The target is thioredoxin: MSKVVHYAGEDFQTETLVQNGVTLVDFFATWCGPCQMLGPVLDELSNSADYKIVKVDVDQANELAVQFGVRSVPTMVIFKDGQPVETLVGFMTQDEIDKKVQAYK

The starting nanobody, numbered sequentially along its chain: DVQLVESGGGLVHPGGSLRLSCAASGRSISTYVMGWFRQAPGKDREFVAAIGPKNGFPYYADSVQGRFTISRDNDKNSVYLQMNSLKPEDTAVYYCAAQLRRRLFEDPGNIDYWGRGTQVTVSS

Structure prediction before any mutation:
């Protein structure tokens, strides 16, 4: 069962989506092929990860994506205690993603 | 209906640049996913680049990533493709494409409107 959180317009910082610990945020679009490939990867990762995974549809939350420097899809941003610490552009495998995120635990 | 007219194609040497334009008429394209496909002789039409609605985000085929830049100007109802570091392999007819529904853009079957194409030739 996927534990990925889908951003729905709540206050990103004060809703604790990224406020505490490490969170991986995926900025995606539904019409984007690599974004569609990344979805199942994140679903599987969410079942074993000891950090939160959040997805943000850029067509629904354009201003949020701009705020965090997103310039293409897919783009993932690693947050630590509410602060963006690394940006990952493009498709990545589950192991590649987890290795990057674990560096900030 | 949306009508799409491409321009800016031509002959260029390898390493050169071209800027393609796609002017839309009939309706505003601001809510459409817009993009470009190309078709080389004897090949199937292939995806090049797409850009989301409004001030949306771009997405590129691997073969053009880093060399091509897609942009849109919703006030001019137009989409552009800046092509740098052109290679002979980029030789093709380039087609502007528009999609209202948010389905996989890379699939030509999901495209609602096509332009008539503009020829790009990269040759010594």
């Amino acid at each position: 069962m996927s534990k990925v959180v889908h951003y729905a317009g709540e206050d990103f910082q004060t809703e604790t989506l990224v406020q505490n610990g490490v969170t991986l945020v995926d900025f995606f679009a539904t019409w984007c092929g690599p974004c569609q490939m990344l979805g199942p990867v994140l679903d599987e990762l969410s079942n074993s990860a000891d950090y939160k995974i959040v997805k943000v549809d850029v067509d629904q939350a354009n201003e949020l994506a701009v705020q965090f420097g997103v310039r293409s899809v897919p783009t993932m941003v690693i947050f630590k205690d509410g602060q963006p610490v690394e940006t990952l552009v493009g498709f990545m495998t589950q192991d590649e993603i987890d290795k990057k995120v674990q560096a900030y635990k | 209906d949306v009508q799409l007219v491409e321009s800016g194609g031509g002959l260029v040497h390898p390493g050169g640049s071209l800027r393609l334009s796609c002017a839309a008429s009939g309706r505003s394209i601001s809510t459409y996913v817009m993009g470009w496909f190309r078709q080389a002789p004897g090949k199937d039409r292939e995806f090049v680049a797409a850009i989301g609605p409004k001030n949306g985000f771009p997405y590129y085929a691997d073969s053009v990533q880093g060399r091509f830049t897609i942009s849109r100007d919703n006030d001019k109802n137009s989409v552009y493709l800046q092509m740098n570091s052109l290679k002979p392999e980029d030789t093709a007819v380039y087609y502007c494409a528009a999609q209202l529904r948010r389905r996989l853009f890379e699939d030509p079957g999901n495209i609602d409107y096509w332009g008539r194409g503009t020829q790009v030739t990269v040759s010594s």

All structures and outcomes here come from computer prediction, and none has been measured in an experiment.

## Candidate 1

What follows from changing the nanobody's glycine 52 to leucine, glutamine 99 to tyrosine and arginine 103 to methionine? All three graze the target's Trp31, and Gly52 also brushes its Asp59.

The swaps are expected to hurt badly, so the starting design remains the template. No reliable binding arrangement emerges. Larger side chains at 52 and 99 may crowd Trp31, though no swap is tested alone.

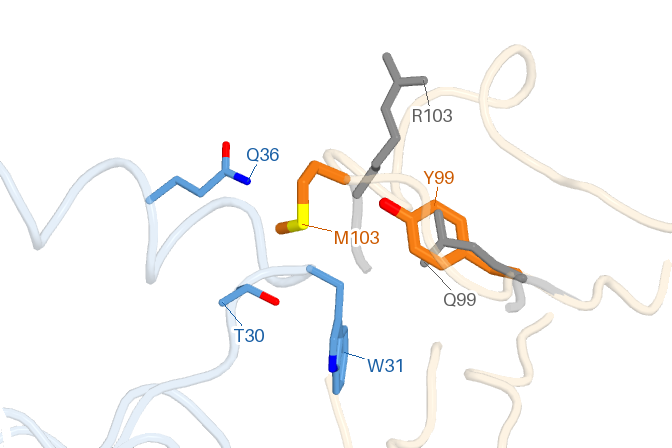
Arginine 103 to methionine and glutamine 99 to tyrosine, overlaid on the template's pose near target Thr30, Trp31 and Gln36, with old side chains gray, new ones orange and target residues blue. These views use one predicted model apiece and draw its polar contacts as dashes; the text goes by what most predictions agree on, which may be fewer bonds.

## Candidate 2

How do proline 53 to arginine, tyrosine 59 to arginine and arginine 102 to tryptophan fare? Pro53 rests against target Asp59, and Tyr59 against target Trp31, Cys32 and Pro34. Arg102 lies on Trp31 and forms a salt bridge with Asp59.

Predicted binding is greatly reduced, and the complex cannot be modelled with confidence. Tryptophan cannot keep the salt bridge, and Arg59 probably brings charge to a largely nonpolar patch.

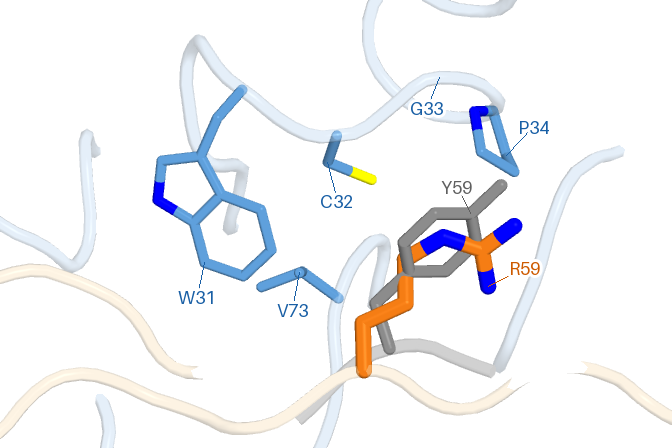
Tyrosine 59 to arginine beside target Trp31, Cys32, Gly33, Pro34 and Val73.

## Candidate 3

What about glycine 52 to tyrosine, phenylalanine 57 to tyrosine and tyrosine 59 to phenylalanine? Gly52 skims target Trp31 and Asp59, and Tyr59 covers Trp31, Cys32 and Pro34. Phe57 nestles among target Val58, Ala65, Val70, Arg71 and Ser72.

This is expected to be a far weaker binder, with no dependable placement. Two swaps merely add or remove a hydroxyl, so the ring replacing glycine is a natural suspect, though burying a hydroxyl at 57 could also be costly.

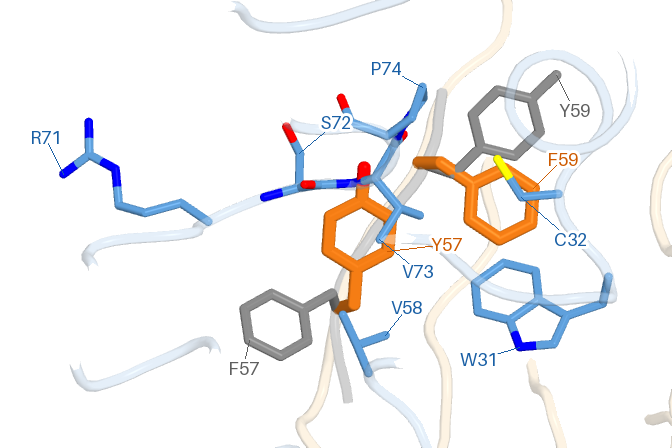
Phenylalanine 57 to tyrosine and tyrosine 59 to phenylalanine, overlaid on the template's pose near target Trp31, Val58, Arg71 and Val73.

## Candidate 4

What is the effect of asparagine 55 to tyrosine with proline 58 to isoleucine? Asn55 makes a backbone hydrogen bond to target Asn62, and Pro58 pairs its backbone with that of target Val73.

Predicted binding is greatly improved, and this candidate becomes the template. Tyr55 trades the hydrogen bond for contact with target Val66. Ile58 keeps the Val73 bond, adds a backbone bond to target Arg71 and leans on Ser72. Unlike proline, isoleucine has a backbone NH to donate, which plausibly extends the pairing, although Tyr55 may share the credit.

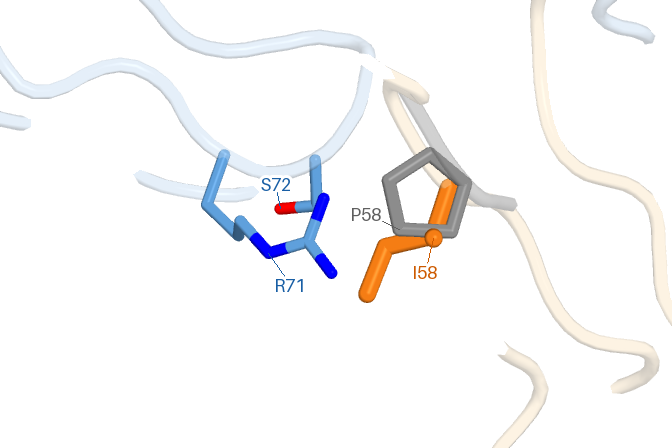
Proline 58 to isoleucine beside target Arg71 and Ser72.

## Candidate 5

Where do lysine 54 to tyrosine and leucine 104 to threonine lead? Lys54 lies against target Asn62, while Leu104 lightly touches target Thr30 through Gly33, and Gln36.

Predicted binding is essentially unchanged, and the template stays. Tyr54 finds no lasting partner, and Thr104 keeps most of the faint contacts. Neither original side chain seems essential.

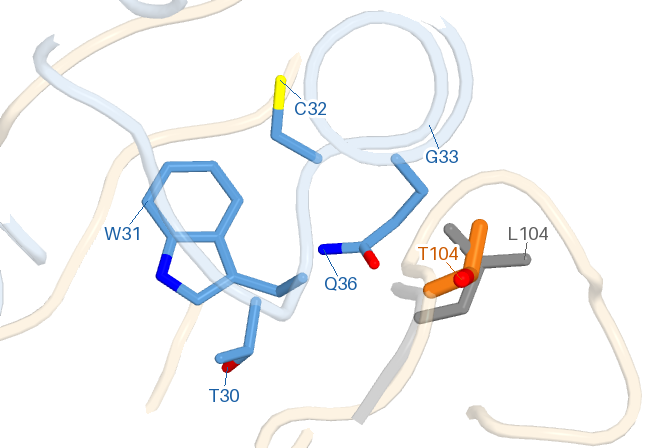
Leucine 104 to threonine near target Thr30, Trp31, Cys32, Gly33 and Gln36.

## Candidate 6

What comes of lysine 54 to glycine, tyrosine 55 to arginine and arginine 102 to proline? Lys54 meets target Asn62, and Tyr55 meets Val66. Arg102 touches target Trp31, bridges to Asp59 and makes a backbone hydrogen bond to Thr30.

The combination is expected to hurt. Arg55 contacts Asn62 and Val66 and gains a salt bridge with target Glu63, but Gly54 loses steady contact and Pro102 only grazes Thr30 and Trp31. The lost Arg102 interactions probably outweigh the new charge pair.

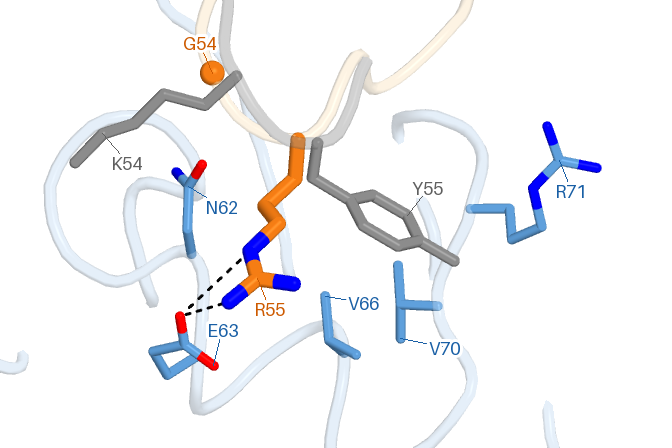
Tyrosine 55 to arginine and lysine 54 to glycine near target Asn62, Glu63 and Val66.

## Candidate 7

How does the template take valine 33 to tryptophan and phenylalanine 105 to tryptophan? Val33 sits against target Trp31, and Phe105 shares a backbone hydrogen bond with it.

A weaker binder is expected. Yet Trp33 keeps its contact and reaches target Asp59, while Trp105 keeps the backbone bond and presses on Trp31. The nanobody's Phe57 and Tyr59 also gain contact with Trp31, and Arg102 gains a salt bridge with target Asp57. These additions do not explain the decline.

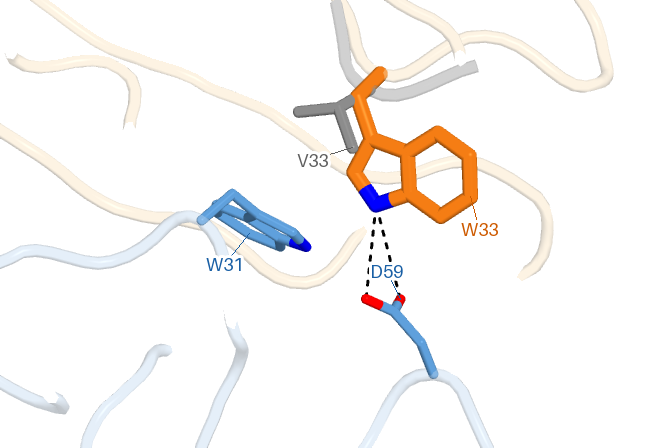
Valine 33 to tryptophan beside target Trp31 and Asp59.

## Candidate 8

What happens with alanine 50 to tyrosine, arginine 102 to lysine and phenylalanine 105 to isoleucine? Ala50 abuts target Trp31, Arg102 engages Thr30, Trp31 and Asp59, and Phe105 bonds to Trp31 through the backbone.

Predicted binding is sharply reduced, leaving no trustworthy model of the complex. Tyrosine may not fit where alanine did, and lysine keeps the charge but lacks arginine's flat, multiply bonding tip.

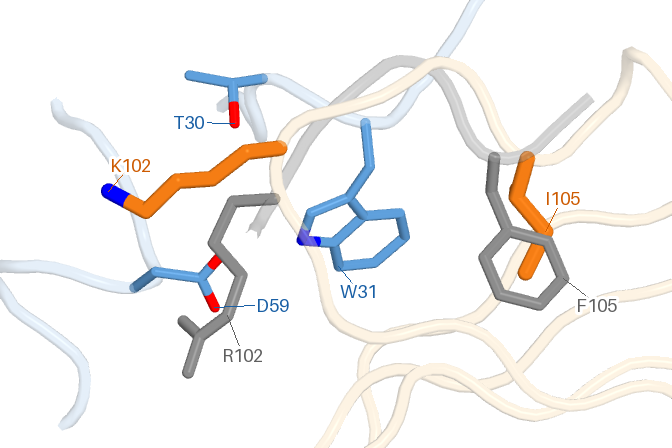
Arginine 102 to lysine and phenylalanine 105 to isoleucine near target Thr30, Trp31 and Asp59.

## Candidate 9

What do isoleucine 58 to tyrosine, arginine 103 to tyrosine and glutamate 106 to isoleucine do? Ile58 pairs with the target backbone at Arg71 and Val73 and touches Ser72. Arg103 skims target Thr30 and Trp31, and Glu106 hydrogen-bonds to the backbone of Gly33.

They are expected to hurt severely, and the binding geometry becomes uncertain. Isoleucine's side chain cannot replace the glutamate's hydrogen bond, which is one plausible cause.

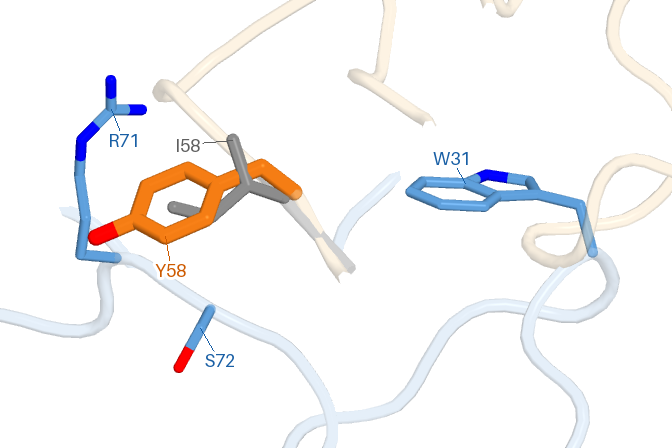
Isoleucine 58 to tyrosine, overlaid on the template's pose near target Trp31, Arg71 and Ser72.

## Candidate 10

What results from glycine 56 to proline with leucine 104 to isoleucine? Gly56 just reaches target Arg71, and Leu104 brushes the stretch from Thr30 to Gly33, and Gln36.

Predicted binding is reduced. Pro56 still grazes Arg71, and Ile104 settles against Gln36. The nanobody's Tyr59 gains contact with Trp31 and hydrogen bonds to the backbones of Trp31 and Gly33, while Phe57 loses target Asn62. Proline may restrict a turn that needs glycine's freedom.

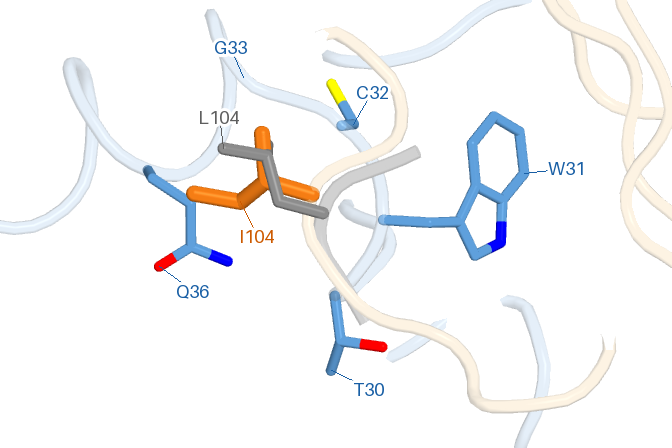
Leucine 104 to isoleucine near target Trp31, Gly33 and Gln36.

## Candidate 11

And glycine 56 to threonine with leucine 104 to serine? Again, the old residues make only light contact, Gly56 with target Arg71 and Leu104 around target Trp31 and Gln36.

This pair is expected to give a much weaker binder. Thr56 skims target Val66, Val70 and Arg71, and Ser104 touches what Thr104 did, so the contacts explain little. Since candidate 5 tolerated a small polar residue at 104, suspicion falls on the loss of Gly56.

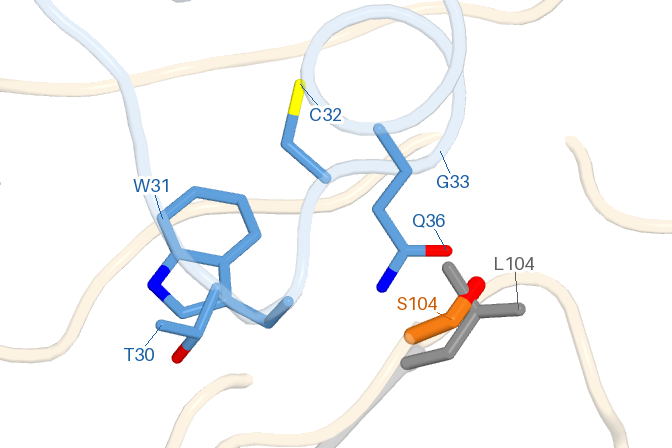
Leucine 104 to serine near target Thr30, Trp31, Gly33 and Gln36.

## Candidate 12

How do tyrosine 55 to valine, tyrosine 59 to methionine and leucine 104 to valine turn out? In the template, Tyr55 touches target Val66, Tyr59 rests only on Pro34, and Leu104 lies loosely around Trp31 and Gly33.

The swaps are expected to help, and this candidate is the new template. Val55 meets target Asn62, Met59 spans Trp31, Cys32 and Pro34, and Val104 sits against Gly33. Flexible, nonpolar methionine may follow this surface better than a rigid ring, though the gain belongs to the three together.

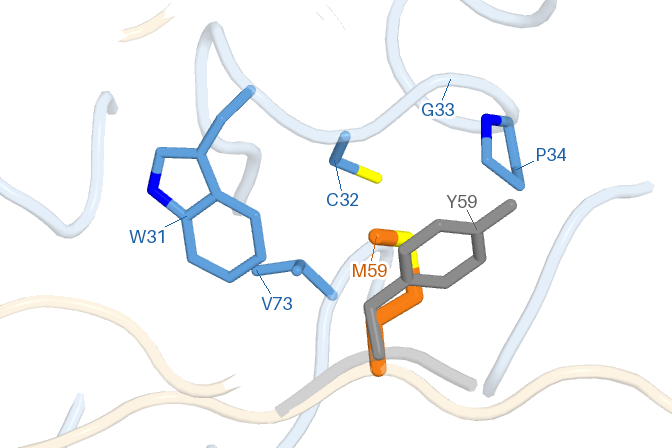
Tyrosine 59 to methionine beside target Trp31, Cys32, Gly33, Pro34 and Val73.

## Candidate 13

What follows from proline 53 to threonine and phenylalanine 105 to asparagine? Pro53 lies against target Asp59, and Phe105 holds its backbone bond to target Trp31.

Predicted binding is heavily reduced, with no clear docking position. Proline may help fix the shape of CDR2, and asparagine gives up an aromatic ring that could support CDR3.

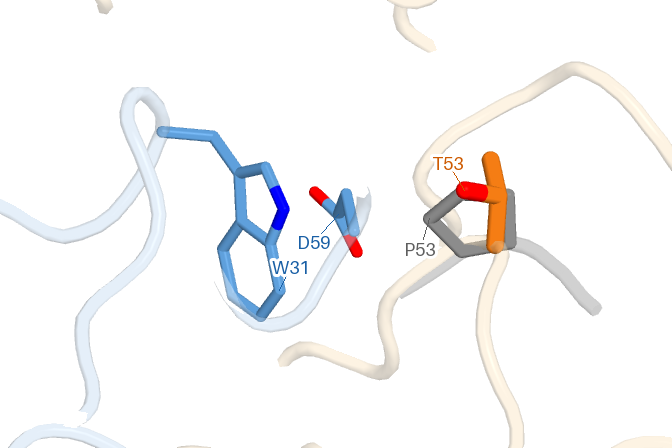
Proline 53 to threonine, overlaid on the template's pose near target Trp31 and Asp59.

## Candidate 14

What about phenylalanine 57 to threonine with valine 104 to asparagine? Phe57 now contacts target Val58, Asn62, Ala65, Val70 and Arg71, and Val104 touches Gly33.

The candidate is expected to be a weaker binder. Asn104 keeps Gly33, but Thr57 reaches only Val58 and Arg71. Val55 also loses target Asn62, Ile58 loses Ser72, and Arg102 loses its bond to Thr30. Threonine probably underfills the hollow, loosening its neighbours.

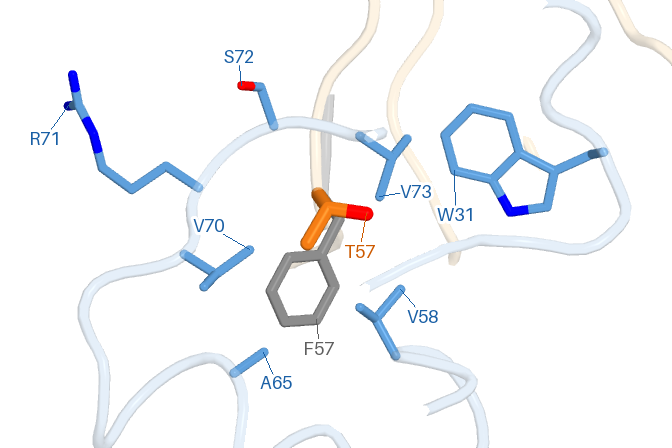
Phenylalanine 57 to threonine among target Val58, Ala65, Val70 and Arg71.

## Candidate 15

What is the effect of glycine 52 to tyrosine, proline 53 to isoleucine and phenylalanine 57 to tyrosine? Gly52 grazes target Trp31, Pro53 meets Asp59, and Phe57 occupies the hollow between Val58 and Val70.

These are expected to hurt greatly, and no convincing complex forms in the model. Two of the swaps recur from candidate 3, suggesting that bulk at 52, a hydroxyl at 57, or both fit poorly.

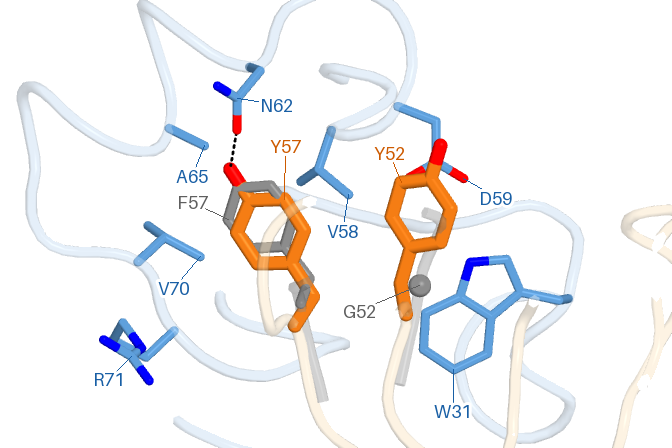
Phenylalanine 57 to tyrosine and glycine 52 to tyrosine near target Trp31, Val58, Asp59 and Val70.

## Candidate 16

How do glycine 52 to isoleucine, phenylalanine 57 to tryptophan and isoleucine 58 to tryptophan fare? Gly52 skims target Trp31, Phe57 sits in its hollow, and Ile58 bonds to Arg71 and Val73 while touching Ser72.

Predicted binding is greatly reduced. Ile52 presses on Trp31. Trp57 adds target Phe27, Ser72 and Val73 but loses Asn62 and Val70. Trp58 keeps both backbone bonds and lies along Arg71 and Ser72. Meanwhile Pro53 leaves target Asp59 and Met59 leaves Pro34, so the extra bulk may displace the loop.

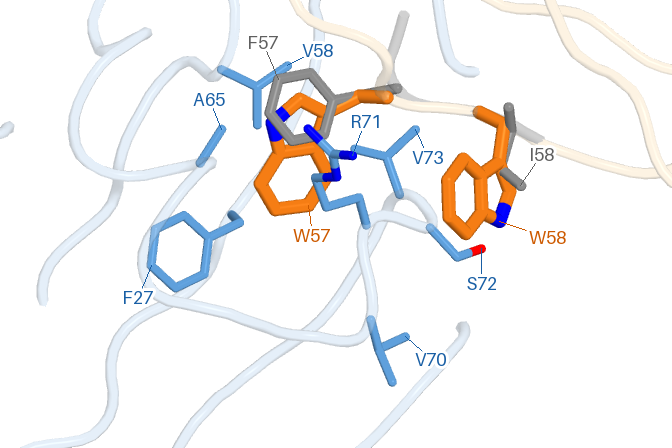
Phenylalanine 57 to tryptophan and isoleucine 58 to tryptophan near target Phe27, Val58, Arg71, Ser72 and Val73.

## Candidate 17

What comes of phenylalanine 57 to methionine with phenylalanine 105 to asparagine? Phe57 touches target Val58, Asn62, Ala65, Val70 and Arg71, and Phe105 pairs with the backbone of Trp31.

A weaker binder is expected. Met57 gains target Val73 but loses Asn62 and Ala65, and Ile58 slips off Ser72. Asn105 keeps the backbone bond and touches Trp31. Methionine may fill the hollow less well than a ring. Because Asn105 still allows a defined complex here, Thr53 looks the likelier cause of the collapse in candidate 13.

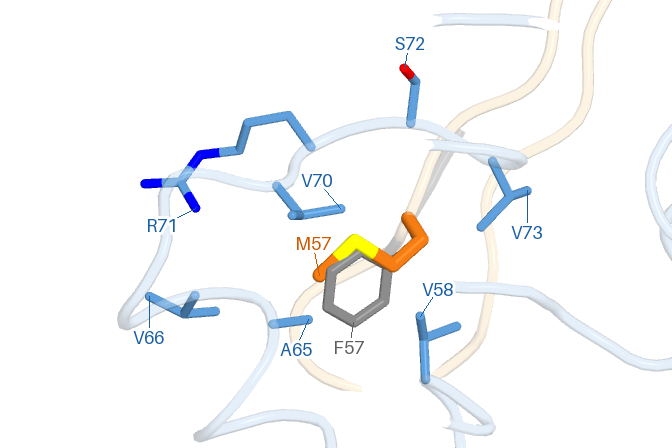
Phenylalanine 57 to methionine among target Val58, Ala65, Val70, Arg71 and Val73.

## What the predictions favor

Candidate 12 is the best design overall, with a confidently modelled interface and much stronger predicted binding than the start. It carries Val55, Ile58, Met59 and Val104: DVQLVESGGGLVHPGGSLRLSCAASGRSISTYVMGWFRQAPGKDREFVAAIGPKVGFIMYADSVQGRFTISRDNDKNSVYLQMNSLKPEDTAVYYCAAQLRRRVFEDPGNIDYWGRGTQVTVSS

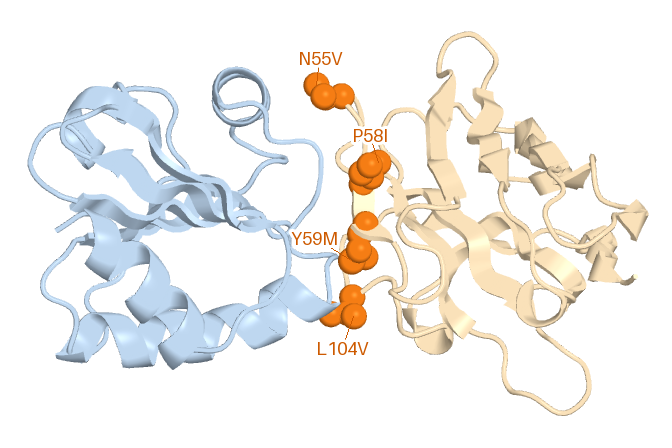
The final complex, with the target pale blue, the nanobody pale orange and side chains that differ from the start as orange spheres.

Around the target's Trp31, the predictions favor compact nonpolar residues at nanobody positions 33 and 50, and a flexible nonpolar one, Met59, reaching Cys32 and Pro34. They favor keeping Arg102 for its salt bridge to target Asp59, Phe105 with its backbone bond to Trp31, and Glu106 for its bond to Gly33. Along the target's other patch, they favor Phe57 in the hollow lined by Val58, Ala65 and Val70, and a residue such as Ile58 whose backbone can pair with both Arg71 and Val73. Positions 54, 55 and 104 appear more forgiving.

Swaps always came in groups, so these preferences are inferences. Still, the predictions argue against replacing Gly52, Pro53 or Gly56, changing the ring at 57, giving up Arg102, or crowding the target's Trp31 with large aromatic side chains, even when these add contacts.